The starting design is a 68-residue minibinder of four helices, and it has no confidently predicted position on its target, a Flavobacteriaceae protein of the protease complex subunit PrcB family. All structures here are predicted, and every binding outcome is computed from them rather than measured.

Target sequence: MRTRILLFLLGMGLLISCNNDDNADYQSTEINFTEIGKGALFGNGQEGISQSNLTISNTTEWQNLLTQLNSVHNTTDNFIETDINFNEFTVFAIFLEVKGQGWEIGTESVIENENNISVTTVENEGINLVMTQPFSIIKIQKTEKPIILE

Starting binder sequence: MWELLYLLIKAGVSREKRYEIVREVLKRLYEKHGVDEDLDEIVKGFMNEGDQNPQFFEIYKKRYEARQ

Predicted complex (target, then binder):
Amino acid sequence: MRTRILLFLLGMGLLISCNNDDNADYQSTEINFTEIGKGALFGNGQEGISQSNLTISNTTEWQNLLTQLNSVHNTTDNFIETDINFNEFTVFAIFLEVKGQGWEIGTESVIENENNISVTTVENEGINLVMTQPFSIIKIQKTEKPIILE
Amino acid sequence: MWELLYLLIKAGVSREKRYEIVREVLKRLYEKHGVDEDLDEIVKGFMNEGDQNPQFFEIYKKRYEARQ
């Protein structure tokens, strides 16, 4: 089945979809995201957030995270927004390990695949020799698919 | 830089030699980024921060031990 049908050099087949029963040729697409905020937590772990990737789908989880982020300093003061409509959006937060030297993390792309959403990041080494815990937080359109860091 | 400093300490490199190695690496980093700063002040502060915060090395110690 797979080879010769997949290789139709074709231009012919009108495709409503490739097939009705299996989605073997699902086409991944890049989707829009908003980087709500990014920054660095203290290198001694005072905020109490472990290296992790968090999918946040409701206001209670989001408010708990914001409280934790602000437990030492007003970390979220530089966020572009903190009031998120979780009927329309899902939040994904990436917390790296503690590392020198002035590392930053940013989200490069978000790809929706058949069974998940893949987030790709960029990490940039700085020149500041301070130990910190870098993080980046984005929102995307609400999804029930698992979000993974690639 | 922190992993470099840890590895130099682990290897028994003297503090004077660690200073010189760290300074040279930082010099190259700053030249790459066009930064014109007092390297000696920064390296001195960096190594003093390491002296005062031995817990910063625990991550690198665990990495080193996991590779053995």

Edits are always to the binder, and each design is compared with the template, the best design so far.

## Design 1

F56N and R63Q alter helix 4, where neither original residue has reliable contacts. Predicted binding vs. the starting design: stronger. N56 packs against target M131, while Q63 lies against target E97 and V98 and hydrogen-bonds to the V98 backbone. These contacts plausibly anchor the helix, though neither edit is isolated. Both enter the template.

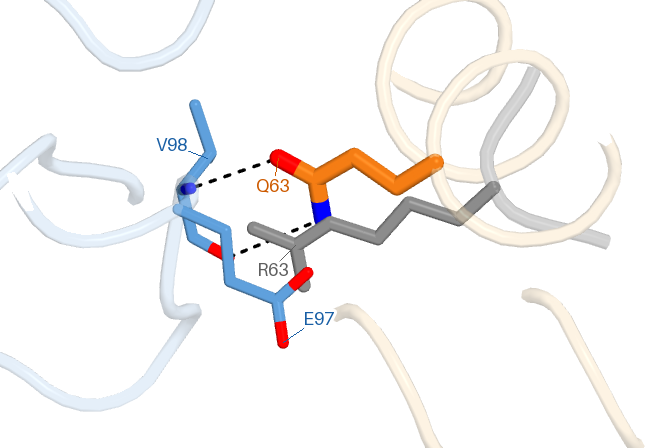
R63Q near target E97 and V98, with the old binder overlaid on the new pose (old side chain gray, new orange, target blue). Dashes in these pictures mark polar contacts in a single prediction; some don't hold up in repeat predictions, and the text doesn't count them.

## Design 2

F46Y, N56L and R67W replace residues that touch target L129, M131 and E97, respectively, the last through a salt bridge. Predicted affinity stands far below that of the template. No reliable pose remains. Tryptophan cannot supply the charge pairing, and the added hydroxyl at 46 may suit a nonpolar contact poorly.

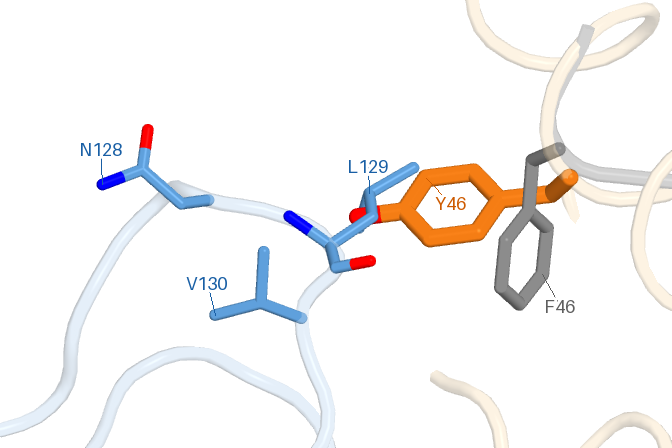
F46Y overlaid on the template pose, near target N128, L129 and V130.

## Design 3

L29V shortens a helix 2 residue lying against target Q101 and E125, while F46L and R67H change the partners of target L129 and E97. Together they give a predicted affinity that is severely compromised. The model cannot place the binder confidently. All three side chains are shorter, and histidine is mostly uncharged, so lost reach and charge are plausible causes.

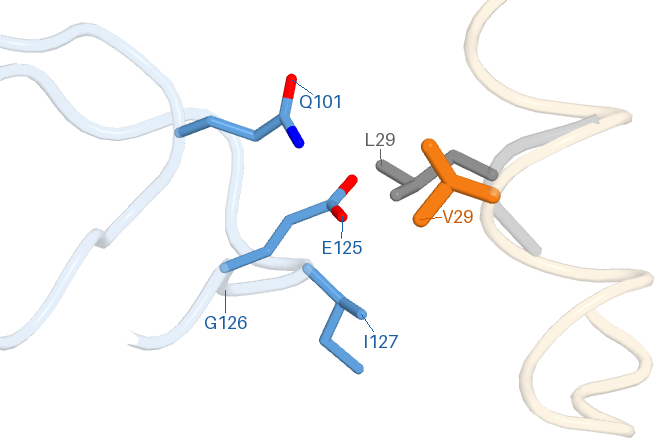
L29V overlaid on the template pose, near target Q101, E125, G126 and I127.

## Design 4

M1L changes the N-terminal residue, which packs on target Q101 and L129 and hydrogen-bonds through its backbone to G100 and Q101. L29P and R67F replace the contacts with target Q101/E125 and E97. Predicted binding is sharply down vs. the template. The pose becomes uncertain, perhaps because proline disrupts helix 2 and phenylalanine cannot form the salt bridge.

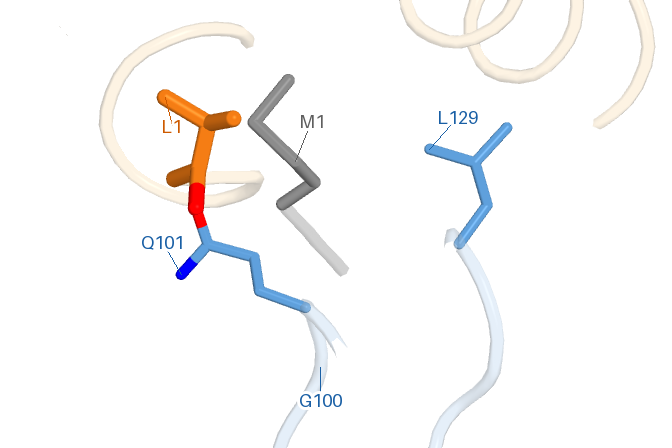
M1L beside target G100, Q101 and L129.

## Design 5

E3Q alters a helix 1 residue hydrogen-bonded to the target G100 backbone, L26V a helix 2 residue against L129, and Q63K the partner of E97 and V98. Predicted binding vs. the template: much stronger. Yet Q3 has no persistent contact, V26 only grazes L129, and K63 only grazes E97.

Elsewhere, binder Y30 gains target I127, H33 gains E125, and N56 hydrogen-bonds to N44, while M1 loses Q101 and Y60 loses V98. The smaller V26 may let helix 2 settle differently, but it is not tested alone. All three edits enter the template.

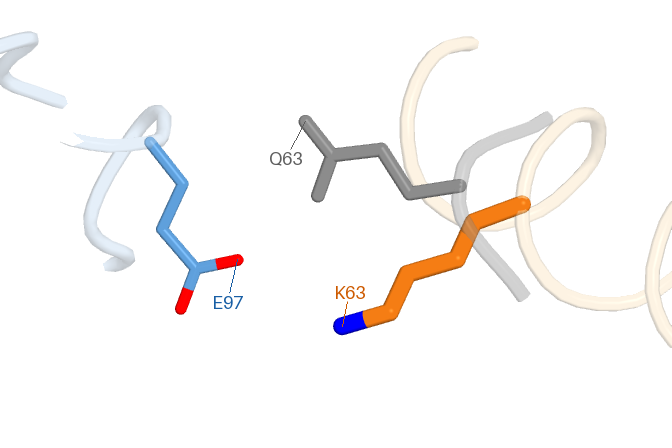
Q63K near target E97, with the old binder overlaid on the new pose.

## Design 6

L29I and I59R change residues that pack against target E125 and, from helix 4, V98. Predicted affinity stands well below that of the template. No dependable pose emerges. Arginine puts a charge against nonpolar V98, and the β-branch of isoleucine may fit poorly at 29.

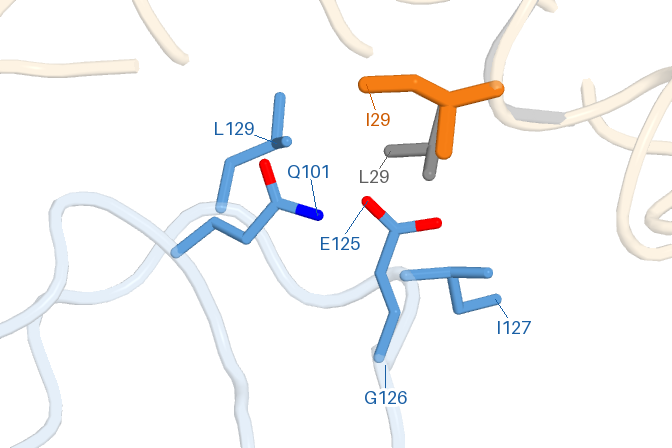
L29I overlaid on the template pose, near target Q101, E125, I127 and L129.

## Design 7

N56F and Y60F replace residues on target M131, with N56 also hydrogen-bonded to N44, and K63Q replaces a glancing contact with E97. These edits give a predicted affinity that is roughly conserved, and none is kept.

F56 retains M131 but not the hydrogen bond. F60 extends to target V98, K99 and G100, and Q63 again packs on E97 and V98 and bonds to the V98 backbone. Binder L29 gains Q101 and I127, and R67 pairs with E97. A cost at 56 may offset these gains.

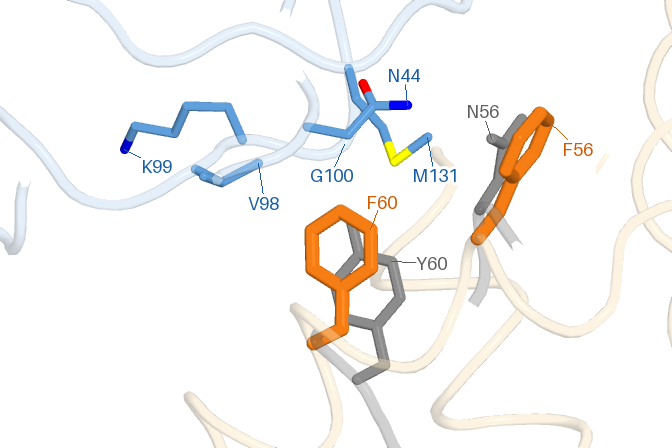
Y60F and N56F among target N44, V98, K99, G100 and M131.

## Design 8

V26L changes a marginal contact with target L129, D51E a helix 3 residue with no lasting target contact, and Y60F a neighbor of M131. Predicted binding is down vs. the template. Contacts at all three positions are essentially unchanged and do not explain the decline. Here, alongside K63, F60 touches only M131.

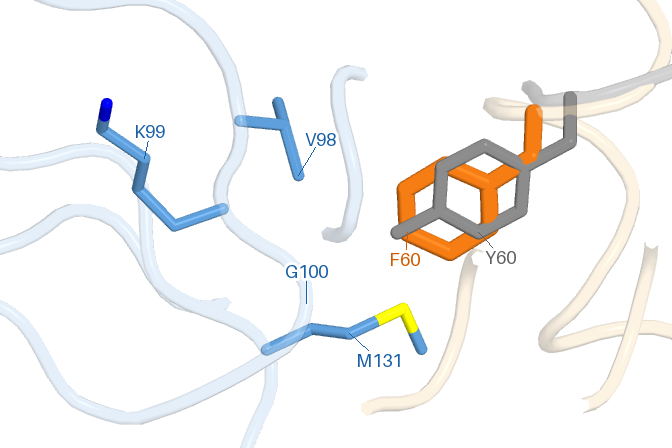
Y60F near target V98, K99, G100 and M131.

## Design 9

L29I and K32L alter helix 2 residues that meet target E125 by packing and by a salt bridge, respectively, and I59Y alters the contact with V98. Predicted binding vs. the template: much weaker. The binder has no confident placement. Leucine cannot pair with E125, and tyrosine may crowd V98.

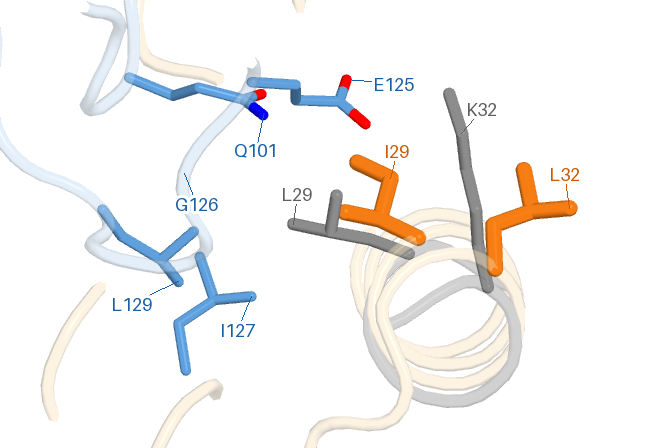
L29I and K32L overlaid on the template pose, near target Q101, E125, I127 and L129.

## Design 10

L29Y, F46Y and Y60I replace residues resting on target E125, L129 and M131, respectively. Predicted affinity stands far below that of the template. The pose is again unresolved. Added bulk at 29, added polarity at 46 or loss of the ring at 60 could each disturb packing.

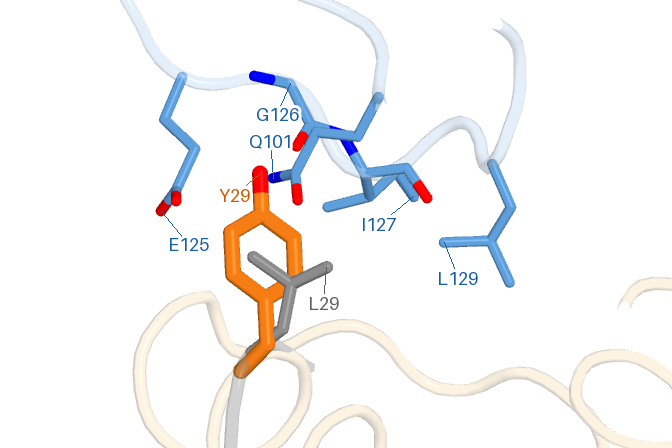
L29Y overlaid on the template pose, near target Q101, E125, I127 and L129.

## Design 11

Q3E changes a residue with no stable target contact, Y60F one against target M131, and K63Q one that brushes E97. Introduced together, they give a predicted affinity that is improved, and all enter the template.

E3 only grazes G100. F60 spreads across target V98, K99, G100 and M131, Q63 regains its packing and V98 backbone bond, and the L29 and R67 gains of design 7 recur. F60 and Q63 may seat helix 4 jointly. Design 7 also carries both, so the advantage over it lies with E3, N56 or the two together.

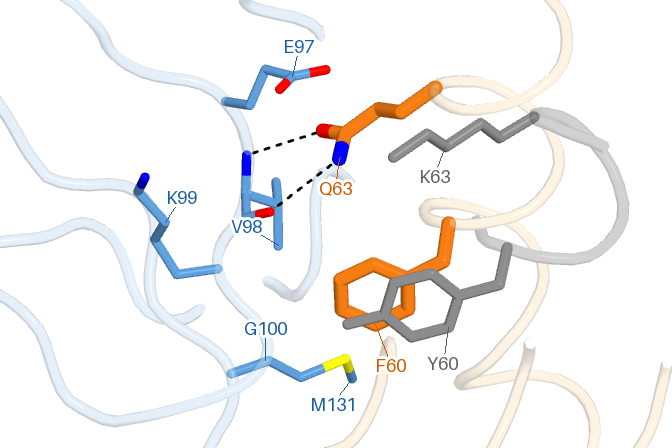
Y60F and K63Q against target E97, V98, K99, G100 and M131.

## Design 12

Y30F removes the hydroxyl from a helix 2 residue on target I127, and Q63Y replaces the residue that packs on E97 and V98 and bonds to the V98 backbone. Predicted binding is far down vs. the template. Both new rings barely reach those partners, and the hydrogen bond disappears. Tyrosine may be too bulky and rigid to substitute at 63.

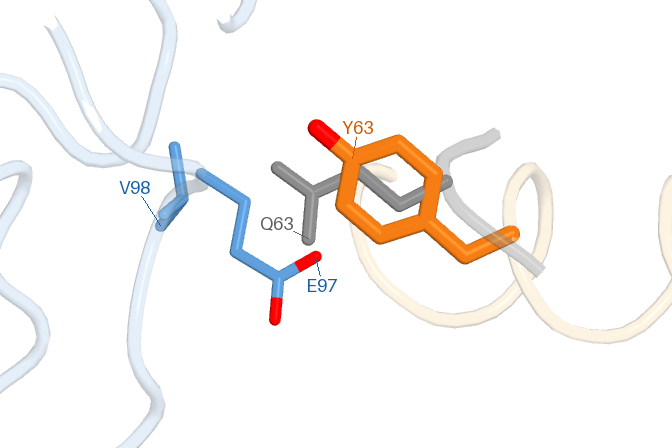
Q63Y beside target E97 and V98.

## Design 13

Y30F again changes the contact with target I127, and R67V replaces the salt-bridge partner of E97. Predicted binding vs. the template: much weaker. V67 makes no sustained contact, and F30 only skims I127. Binder L29 loses I127 and H33 loses its packing on E125, although E3 gains a bond to the G100 backbone. Loss of the salt bridge and a looser helix 2 probably contribute.

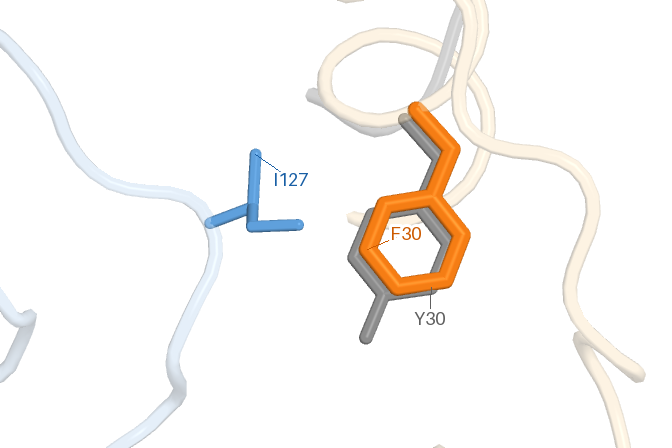
Y30F beside target I127.

## Design 14

V26I, the loop edit V35S and N56G change residues against target L129, I127 and M131, respectively. Predicted affinity stands far below that of the template. No trustworthy pose is found. Serine gives up nonpolar surface, glycine removes a side chain and may destabilize helix 4, and isoleucine could crowd position 26.

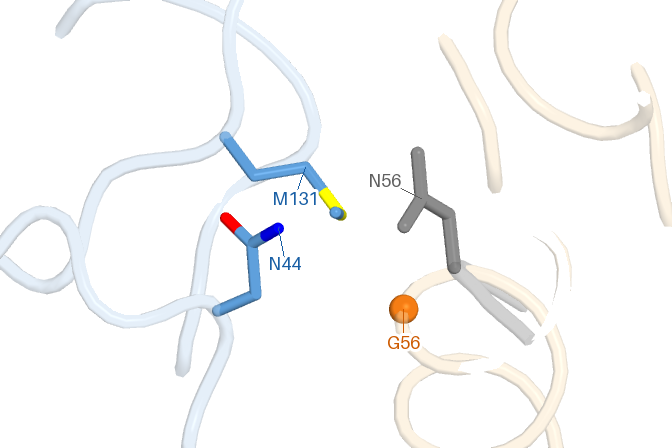
N56G overlaid on the template pose, near target N44 and M131.

## Design 15

Y30F, at the target I127 contact, is paired with Q63R, at the contact with E97 and V98. The predicted affinity is approximately conserved, and the template stays.

F30 packs on I127, while R63 keeps the V98 backbone bond and adds a salt bridge to E97. Binder L29 loses Q101 and F60 loses V98 and K99, possibly cancelling that gain. Since Y30F is tolerated here, the declines in designs 12 and 13 more likely involve Q63Y and R67V.

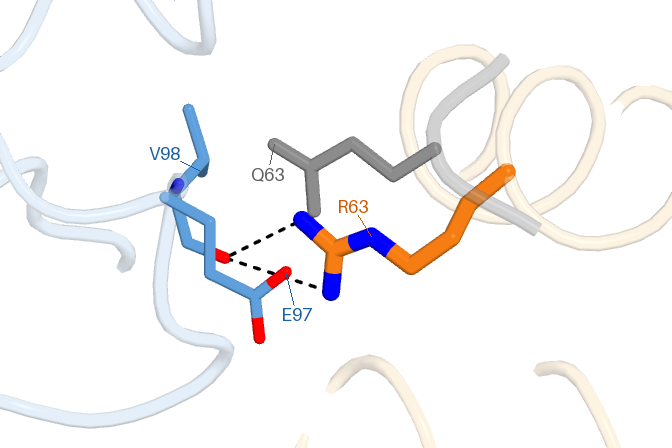
Q63R beside target E97 and V98.

## Design 16

V26I and Y30E change the contacts with target L129 and I127, and F60Y the ring lying across V98, K99, G100 and M131. Predicted binding is steeply down vs. the template. The pose loses confidence. Earlier templates accommodate Y60, so a charged glutamate against nonpolar I127 is a likelier cause, though V26I may contribute.

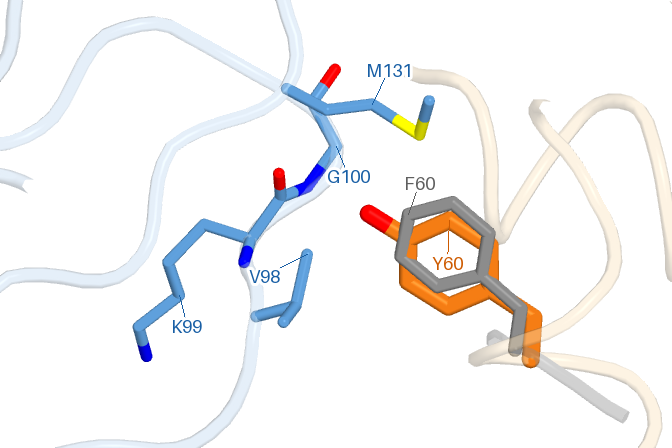
F60Y overlaid on the template pose, near target V98, K99, G100 and M131.

## Design 17

V35Y enlarges the loop residue on target I127, and Q63K replaces the partner of E97 and V98. Predicted binding vs. the template: much weaker. No reliable placement results. K63 is tolerated in design 5, which points toward crowding by Y35, although lysine may cost more in this background.

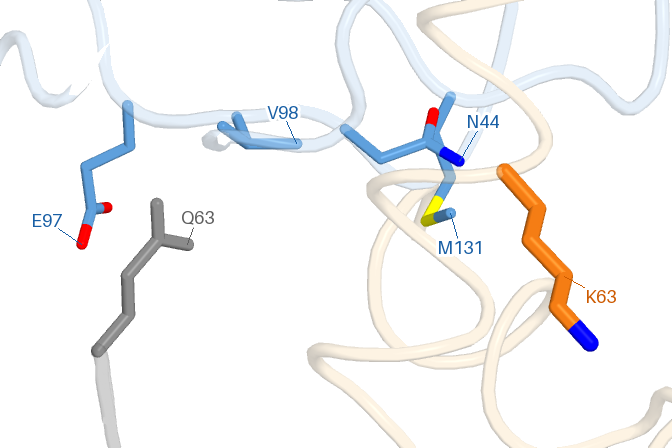
Q63K overlaid on the template pose, near target N44, E97, V98 and M131.

## Final design and target preferences

Design 11 is the best overall, with a confident interface and far stronger predicted binding than the start. Its net edits are L26V, F56N, Y60F and R63Q.

Final binder sequence: MWELLYLLIKAGVSREKRYEIVREVVKRLYEKHGVDEDLDEIVKGFMNEGDQNPQNFEIFKKQYEARQ

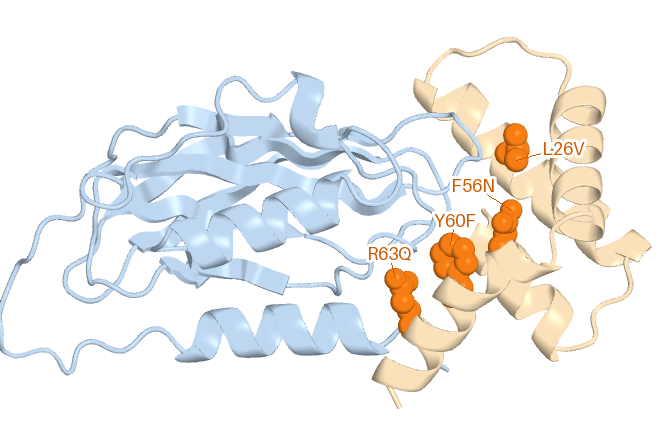
The final complex, with the target pale blue, the binder pale orange and side chains differing from the start as orange spheres.

The predictions favor nonpolar packing on the target's loops, flanked by charge pairs. Around target I127 and L129, they favor binder V26, L29, an aromatic ring at 30, V35 and F46. Around target V98 and M131, they favor I59 and F60, with N56 alongside. Binder M1 and W2, the latter never edited, add backbone hydrogen bonds to target G100.

Target E125 pairs with binder K32 and hydrogen-bonds to H33, while target E97 pairs with R67. Position 63 is best served by a flexible donor that reaches the V98 backbone, either glutamine or, alongside F30, arginine.

The predictions disfavor losing the positive charge at 32 or 67, placing charge at 30 or 59, reshaping 29, 35 or 46, and introducing proline or glycine into the contact helices. Because every design combines edits, these preferences remain inferences.